# Reading a Nanobody Interface on Acylphosphatase, One Mutation at a Time

The target is a bacterial acylphosphatase, a small enzyme that hydrolyses acyl phosphates. The binder is a nanobody, a single antibody domain that usually meets its target through three loops, CDR1, CDR2 and CDR3.

Target sequence: MPCLHCIVEGRVQGVGFRYFAENQALALGLSGWVRNLRDGSVETEAEGPREALEQYLAALRRGPAFARVSALRETWSEAEGRLQGFRVERTL

Starting nanobody: EVQLVESGGGLVQAGGSLRLSCAASGFTLSTYGAYWYRQAPGKEREWVAAISVDGGTNYADSVKGRFTISRDNSKNTVYLQMNSLKPEDTAVYYCNVEGDARLGPGDDYWGQGTQVTVSS

Residues are numbered sequentially along each chain as shown, not by an antibody scheme.

The site on the target combines several surfaces. A glycine-rich loop runs from G10 to G16 and offers exposed backbone. Beside it, a helix presents R18, Y19, E22 and L26. The strand residues N36, L37 and G40, the loop residues R38 and D39, the A65 and F66 pair and the terminal T91 complete it. The site therefore offers both charges and greasy or aromatic patches.

Structures and outcomes alike come from computation, not from experiment. The starting nanobody has no reliable modelled placement on the target, so its contacts cannot be described. Each candidate is compared with the best design so far, which at first is the starting nanobody.

## 1. N96L with G106S

Q: Should I expect N96L together with G106S to boost binding?

A: No, expect no change: the pair is predicted to rank about level, and the starting nanobody stays the best design so far. Both positions are in CDR3. N96L swaps a polar amide for a greasy side chain, while G106S adds a small hydroxyl. Neither version has a dependable placement, so no contact explains the result.

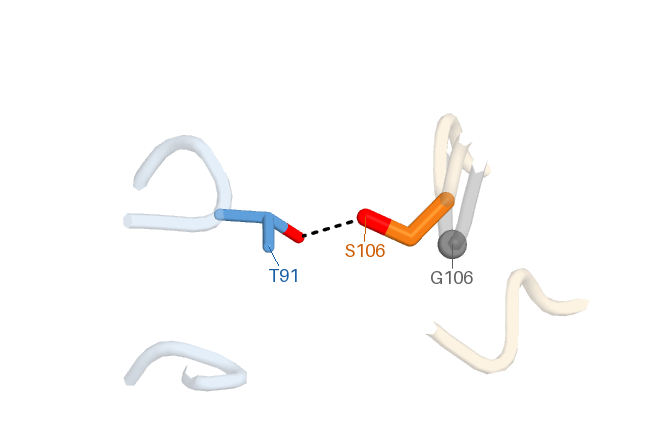
Close-up of G106S near the target's T91, with the old side chain in gray, the new one in orange and the target residue in blue. The close-ups each come from a single predicted structure, whose polar contacts are dashed; the description keeps to bonds found in a majority of the models.

## 2. I51L

Q: Characterise the effect of I51L on binding to the target.

A: Neutral: predicted binding is essentially unaltered, and the mutation is not carried forward. Position 51 is in CDR2. Isoleucine and leucine are equally greasy and the same size, differing only in branching, so a small effect is unsurprising. The placement remains uncertain, however, and contacts cannot confirm that reading.

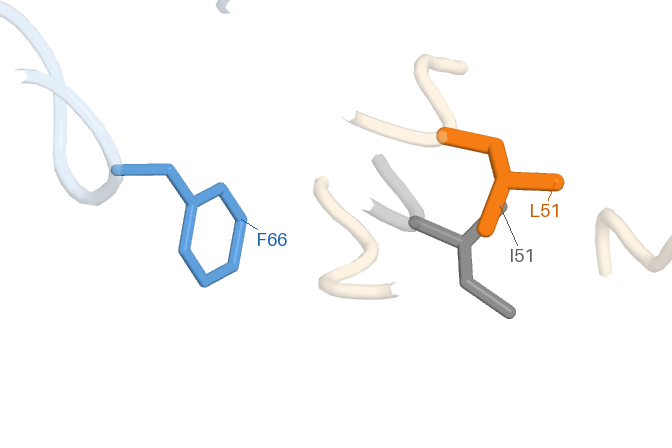
Close-up of I51L near the target's F66.

## 3. D108E

Q: Does the D108E variant outperform the best design so far at binding?

A: No, they are predicted to perform alike, and the starting nanobody is kept. D108 is in CDR3. Glutamate keeps the negative charge of aspartate on a slightly longer side chain, which may be why little changes. Without a trustworthy placement, what either side chain touches is unknown.

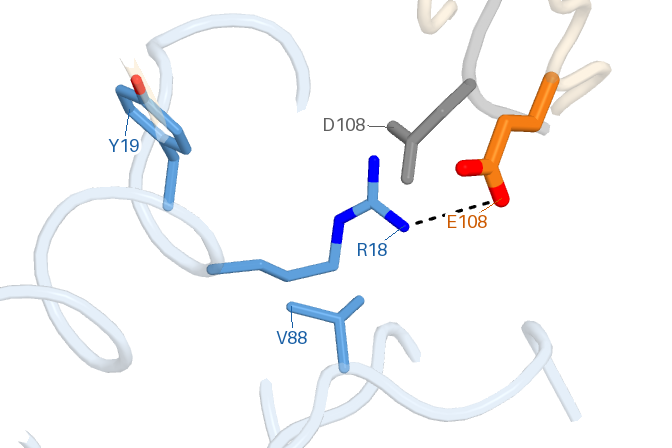
Close-up of D108E near the target's R18, Y19 and V88.

## 4. D108Y

Q: Should I expect D108Y to boost binding?

A: No, expect a decline: this candidate is predicted to bind worse, and it is dropped. At the same CDR3 position, tyrosine removes the negative charge and adds a bulky aromatic ring. Either change could be to blame, but the model places neither version reliably, so the contacts cannot say which.

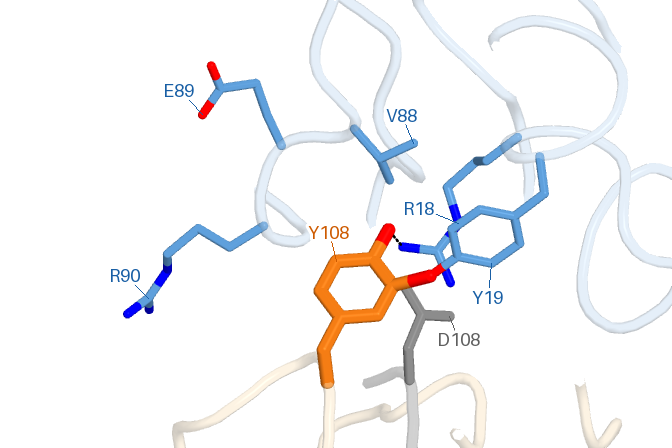
Close-up of D108Y near the target's R18, Y19, V88, E89 and R90.

## 5. G33M with G56A

Q: Characterise the effect of G33M plus G56A on binding to the target.

A: Neutral: predicted binding stays about the same, and neither mutation is kept. G33 is in CDR1 and G56 in CDR2. Methionine adds a long, greasy side chain and alanine a single methyl group. With no dependable placement before or after, it is unclear whether either addition reaches the target.

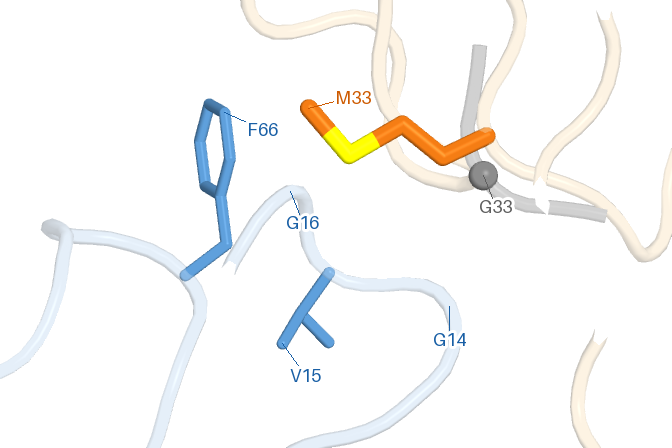
Close-up of G33M near the target's G14, V15, G16 and F66.

## 6. G99S

Q: Does the G99S variant outperform the best design so far at binding?

A: Yes, it is predicted to outperform, and it becomes the best design so far. Position 99 is in CDR3. The model now gives a usable placement, with S99 lightly touching the target's Q13, G14 and N36. Serine's small polar side chain may suit these neighbours, but such slight contact does not fully account for the gain.

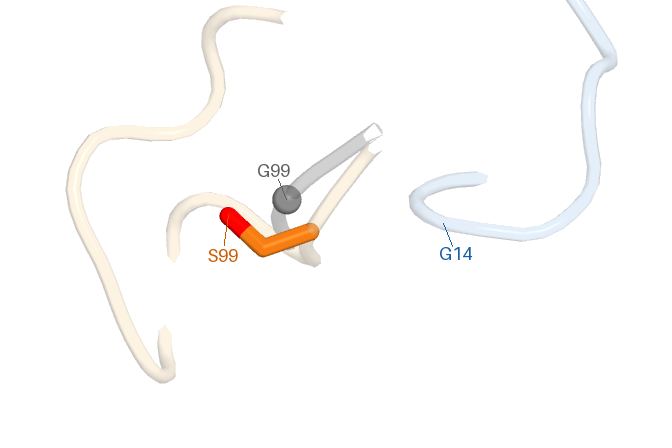
Close-up of G99S near the target's G14.

## 7. E98Q

Q: Should I expect E98Q to boost binding?

A: Yes, a boost is likely in the model, and E98Q is carried forward. In CDR3, the E98 side chain hydrogen-bonds to the backbone of the target's G14 and G16, rests against G14 and forms a salt bridge with R18. Q98 gives up that salt bridge and the bond to G14's backbone. It keeps the bond to G16 and the contact with G14, and gains contact with Y19. A neutral amide may suit this mixed spot better than a charge, though the contacts show losses as well as a gain.

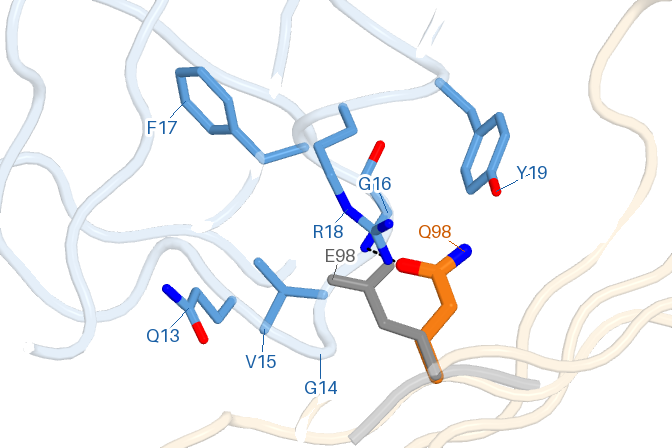
Close-up of E98Q near the target's Q13, G14, V15, G16, F17, R18 and Y19.

## 8. Y35G

Q: Characterise the effect of Y35G on binding to the target.

A: Unfavourable: predicted binding suffers badly, and the mutation is rejected. In CDR1, the Y35 side chain hydrogen-bonds to the backbone of the target's G14 and G16 and lies against V15 and G16. Glycine has no side chain to do either job, which probably explains much of the loss. The variant has no reliable placement of its own.

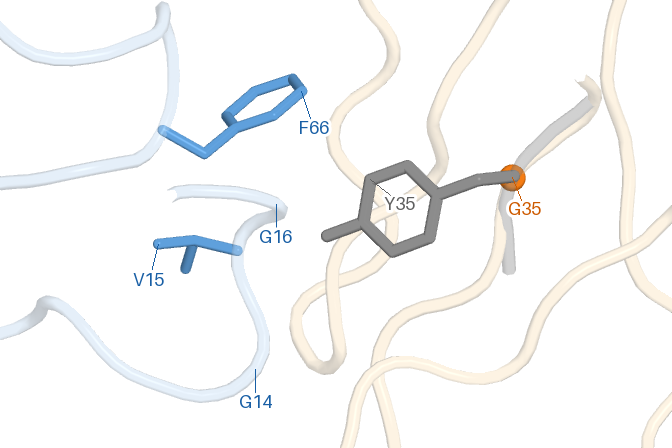
Close-up of Y35G near the target's G14, V15, G16 and F66.

## 9. S52Y with N58F

Q: Does the variant carrying S52Y and N58F outperform the best design so far at binding?

A: No, it is predicted to underperform, and both mutations are dropped. These CDR2 residues sit by the target's greasy patch: S52 contacts F66, and N58 contacts A65 and F66. Both replacements are large and aromatic, so crowding is a plausible cause. The two were changed together, and the new placement is unreliable, so the blame cannot be divided.

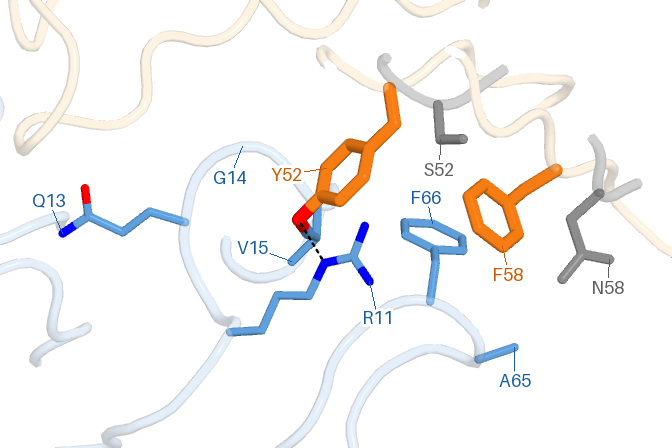
Close-up of S52Y and N58F near the target's R11, Q13, G14, V15, A65 and F66.

## 10. D108S

Q: Should I expect D108S to boost binding?

A: No, expect a steep decline in predicted binding; D108 stays. Now that the best design so far has a usable placement, the role of this CDR3 residue is visible: D108 forms a salt bridge with the target's R18, and also hydrogen-bonds to Y19 and packs against it. Serine is polar but uncharged, so it cannot form that salt bridge, a likely reason for the loss.

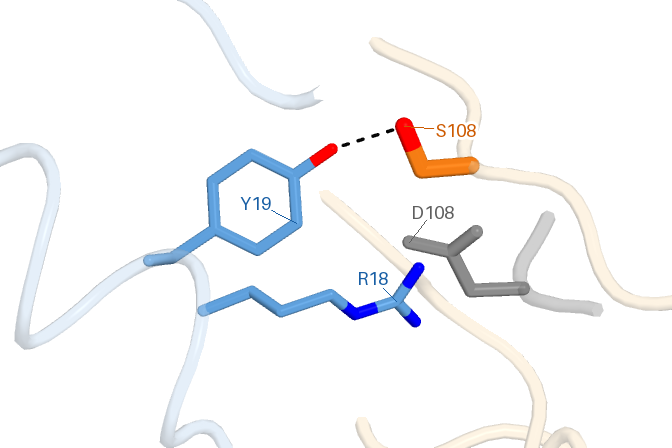
Close-up of D108S near the target's R18 and Y19.

## 11. N96E

Q: Characterise the effect of N96E on binding to the target.

A: Unfavourable: predicted binding drops sharply, and N96 is retained. This CDR3 residue only grazes the target's Y19, so lost contact hardly explains so large a fall. The added negative charge may be unwelcome, since the uncharged N96L, tried with G106S, made little difference. That comparison was made on the starting nanobody, though, so the idea is tentative.

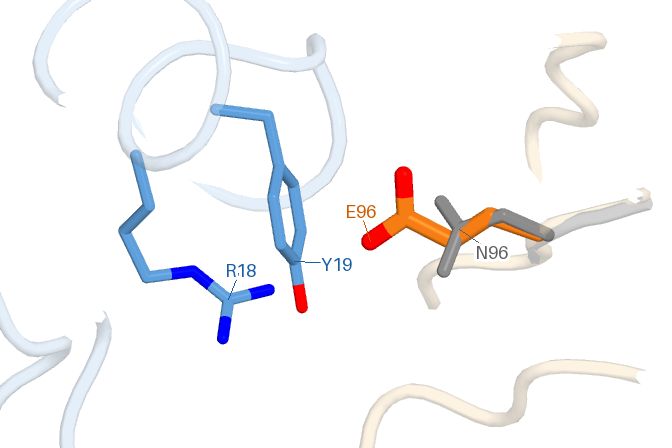
Close-up of N96E, laid onto the earlier design's pose, near the target's R18 and Y19.

## 12. I51R with D108E

Q: Does the variant carrying I51R and D108E outperform the best design so far at binding?

A: Yes, it is predicted to outperform by a wide margin, and both mutations are carried forward. In CDR2, R51 grazes the target's F66 just as I51 did. In CDR3, E108 keeps the salt bridge with R18 and both contacts with Y19. Elsewhere, the binder's D107 gains a hydrogen bond to N36, while A101 loses contact with R38 and G106 loses a backbone hydrogen bond to T91. These modest shifts do not explain the size of the gain, and the pairing leaves open which mutation matters.

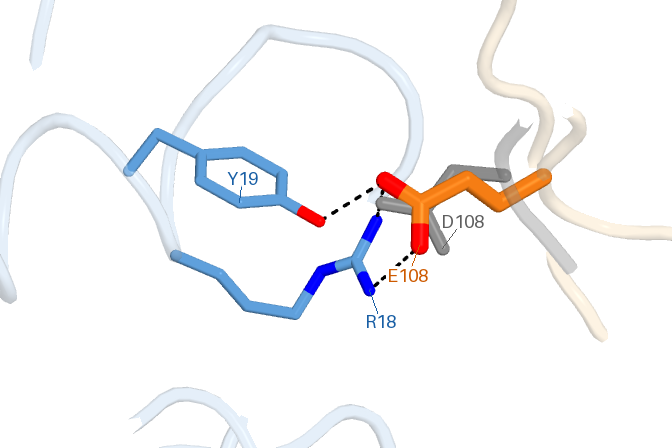
Close-up of D108E near the target's R18 and Y19.

## 13. R102S

Q: Should I expect R102S to boost binding?

A: No, expect a large predicted decline; R102 is kept. This CDR3 arginine lies against the target's D39 and G40. Serine is much shorter and carries no positive charge, so it probably loses both reach and a favourable partner for the acidic D39. The variant itself has no dependable placement.

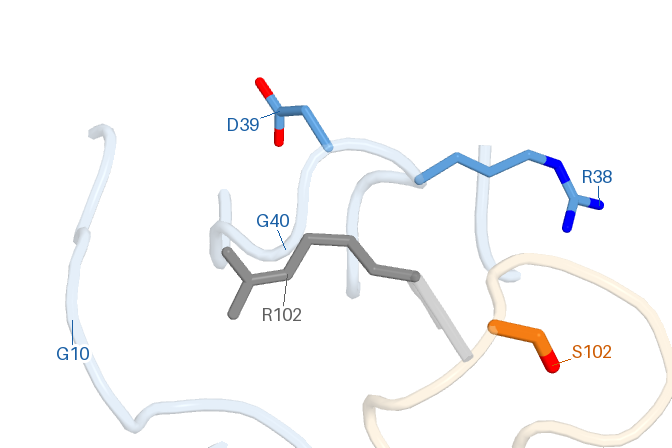
Close-up of R102S, laid onto the earlier design's pose, near the target's G10, R38, D39 and G40.

## 14. A101G

Q: Characterise the effect of A101G on binding to the target.

A: Unfavourable: predicted binding suffers severely, and alanine stays. A101, in CDR3, hydrogen-bonds to the target's Q13 through its own backbone. Glycine removes only a methyl group and still has a backbone, so the known contact does not explain why so small a mutation costs so much.

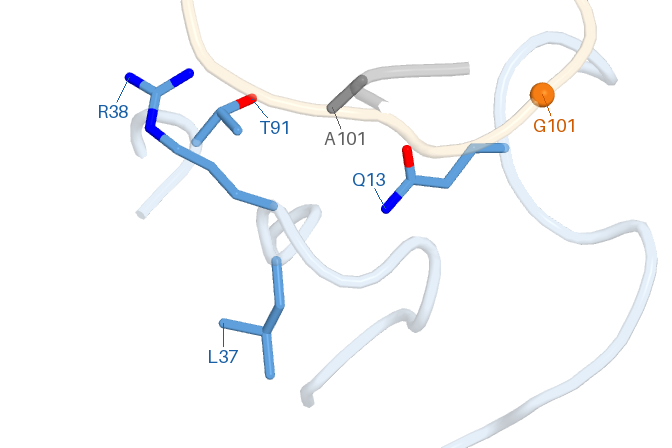
Close-up of A101G, laid onto the earlier design's pose, near the target's Q13, L37, R38 and T91.

## 15. Y35K with D100R

Q: Does the variant carrying Y35K and D100R outperform the best design so far at binding?

A: No, it is predicted to underperform by a wide margin, and neither mutation is kept. In CDR1, Y35 bonds to the backbone of the target's G14 and G16 and packs against V15 and G16; in CDR3, D100 sits against Q13. Lysine lacks tyrosine's aromatic ring, a plausible problem given the loss with Y35G. D100R also reverses a charge, however, and the two effects cannot be separated.

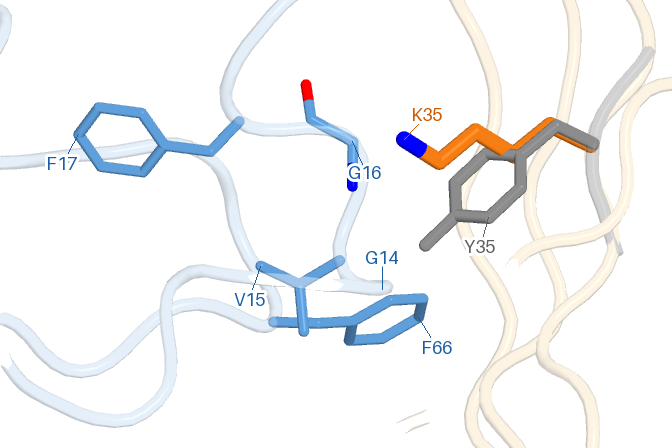
Close-up of Y35K, laid onto the earlier design's pose, near the target's G14, V15, G16, F17 and F66.

## 16. G33S with Y35W

Q: Should I expect G33S together with Y35W to boost binding?

A: Yes, a boost is likely by prediction, and the pair gives a new best design so far. Both residues are in CDR1. G33 merely grazes the target's G14, whereas the S33 side chain hydrogen-bonds to G14's backbone. W35 loses tyrosine's bonds to the backbone of G14 and G16, but still packs against V15 and G16 and now reaches F66. Tryptophan's larger aromatic surface may suit this patch, with serine replacing some of the lost polar contact. Neither mutation can claim the gain alone.

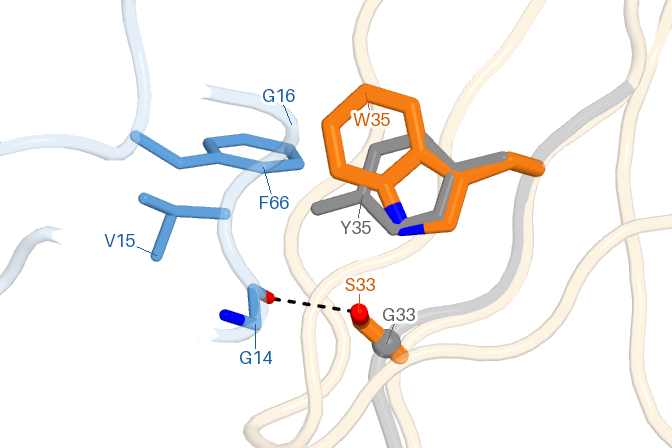
Close-up of Y35W and G33S near the target's G14, V15, G16 and F66.

## 17. R51Y

Q: Characterise the effect of R51Y on binding to the target.

A: Neutral: predicted binding is about the same, and R51 remains. The arginine only grazes the target's F66, and tyrosine makes no lasting contact at all. A side chain at the margin of the interface, as this CDR2 residue seems to be, has little to lose.

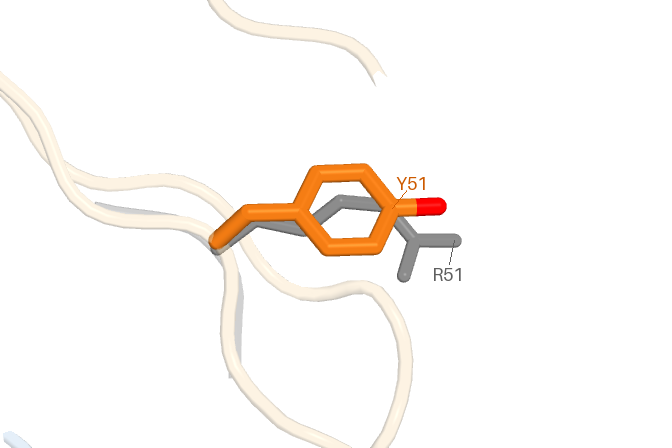
Close-up of R51Y, with no target residue close enough to be drawn.

## 18. S52P with G104E

Q: Does the variant carrying S52P and G104E outperform the best design so far at binding?

A: No, it is predicted to underperform heavily, and both mutations are rejected. In CDR2, S52 packs against the target's F66; in CDR3, G104 has no lasting contact with the target. Proline removes serine's hydroxyl and stiffens the chain, while glutamate adds bulk and negative charge. Either could do harm, and the pair does not reveal which does.

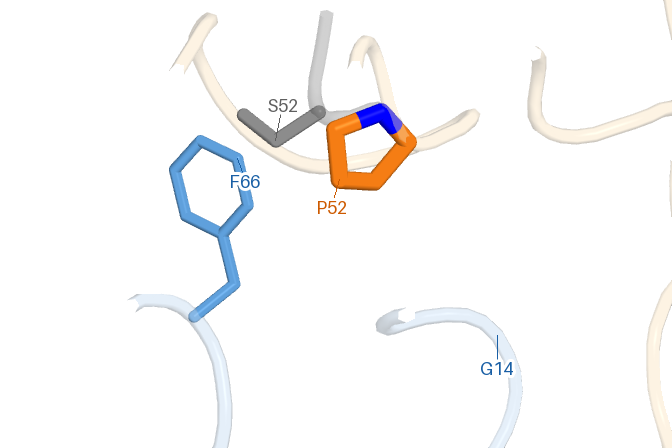
Close-up of S52P near the target's G14 and F66.

## 19. S52R

Q: Should I expect S52R to boost binding?

A: No, expect a large predicted decline; S52 stays. This time position 52 changes alone. The small serine fits against the target's F66, and arginine brings a long, charged side chain to the same place. Its size, its charge or both probably disturb the fit, although the variant has no reliable placement to show how.

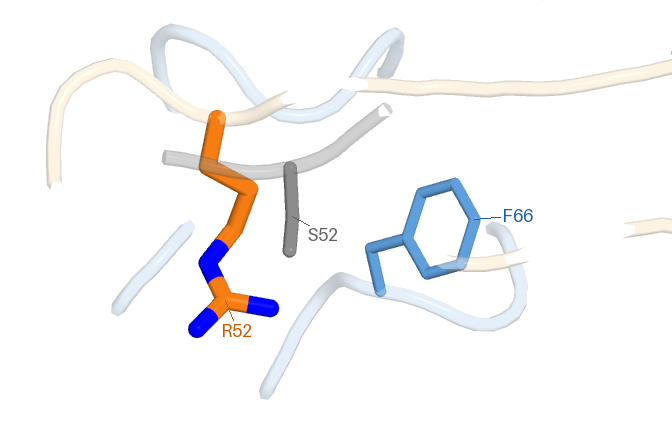
Close-up of S52R near the target's F66.

## The overall best design

The overall best is the candidate that introduced G33S and Y35W, which also carries I51R, E98Q, G99S and D108E. It is predicted to bind far better than the starting nanobody, and its modelled interface is a confident one.

Final nanobody: EVQLVESGGGLVQAGGSLRLSCAASGFTLSTYSAWWYRQAPGKEREWVAARSVDGGTNYADSVKGRFTISRDNSKNTVYLQMNSLKPEDTAVYYCNVQSDARLGPGDEYWGQGTQVTVSS

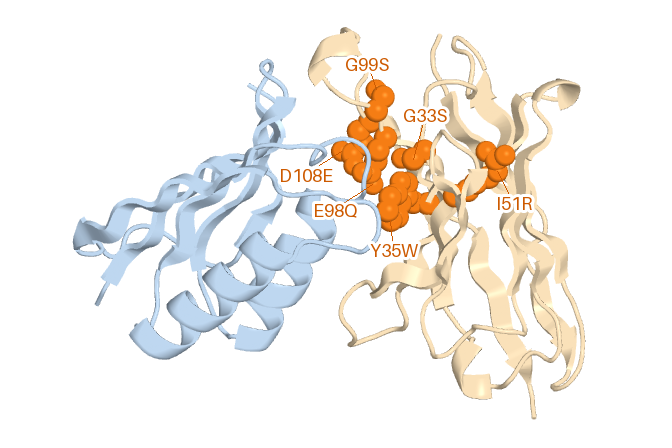
The whole final complex, with the target in pale blue, the binder in pale orange and the side chains that differ from the start as orange spheres.

## What this target wants from a binder

The predictions favor an acidic side chain at binder position 108, facing the target's R18 and Y19. Serine and tyrosine there both fare worse. Glutamate is in the best design, but its advantage over aspartate is unproven: alone it changed little, and it advanced only alongside I51R.

Position 35 favors a large aromatic residue against the target's V15, G16 and F66. Glycine is heavily penalised, and lysine fails in a paired test. Tryptophan looks promising beside S33, whose side chain reaches G14's backbone.

Position 52 favors a small serine against F66. Arginine alone is costly, and tyrosine and proline both appear in losing pairs. N58 shares this patch, but was only tested alongside S52.

In CDR3, the predictions favor a neutral glutamine at 98, serine at 99, alanine at 101 and a long, positively charged arginine at 102, near D39. They advise against a negative charge at 96. Position 51 is more forgiving, since leucine in place of isoleucine, and later tyrosine in place of arginine, changed little.

Several other contacts in the final model were never tested by mutation. Y37, R45 and W110 meet Y19, with R45 also forming a salt bridge with E22, and D107 hydrogen-bonds to N36 and T91. Keeping them is a sensible default, not a demonstrated need.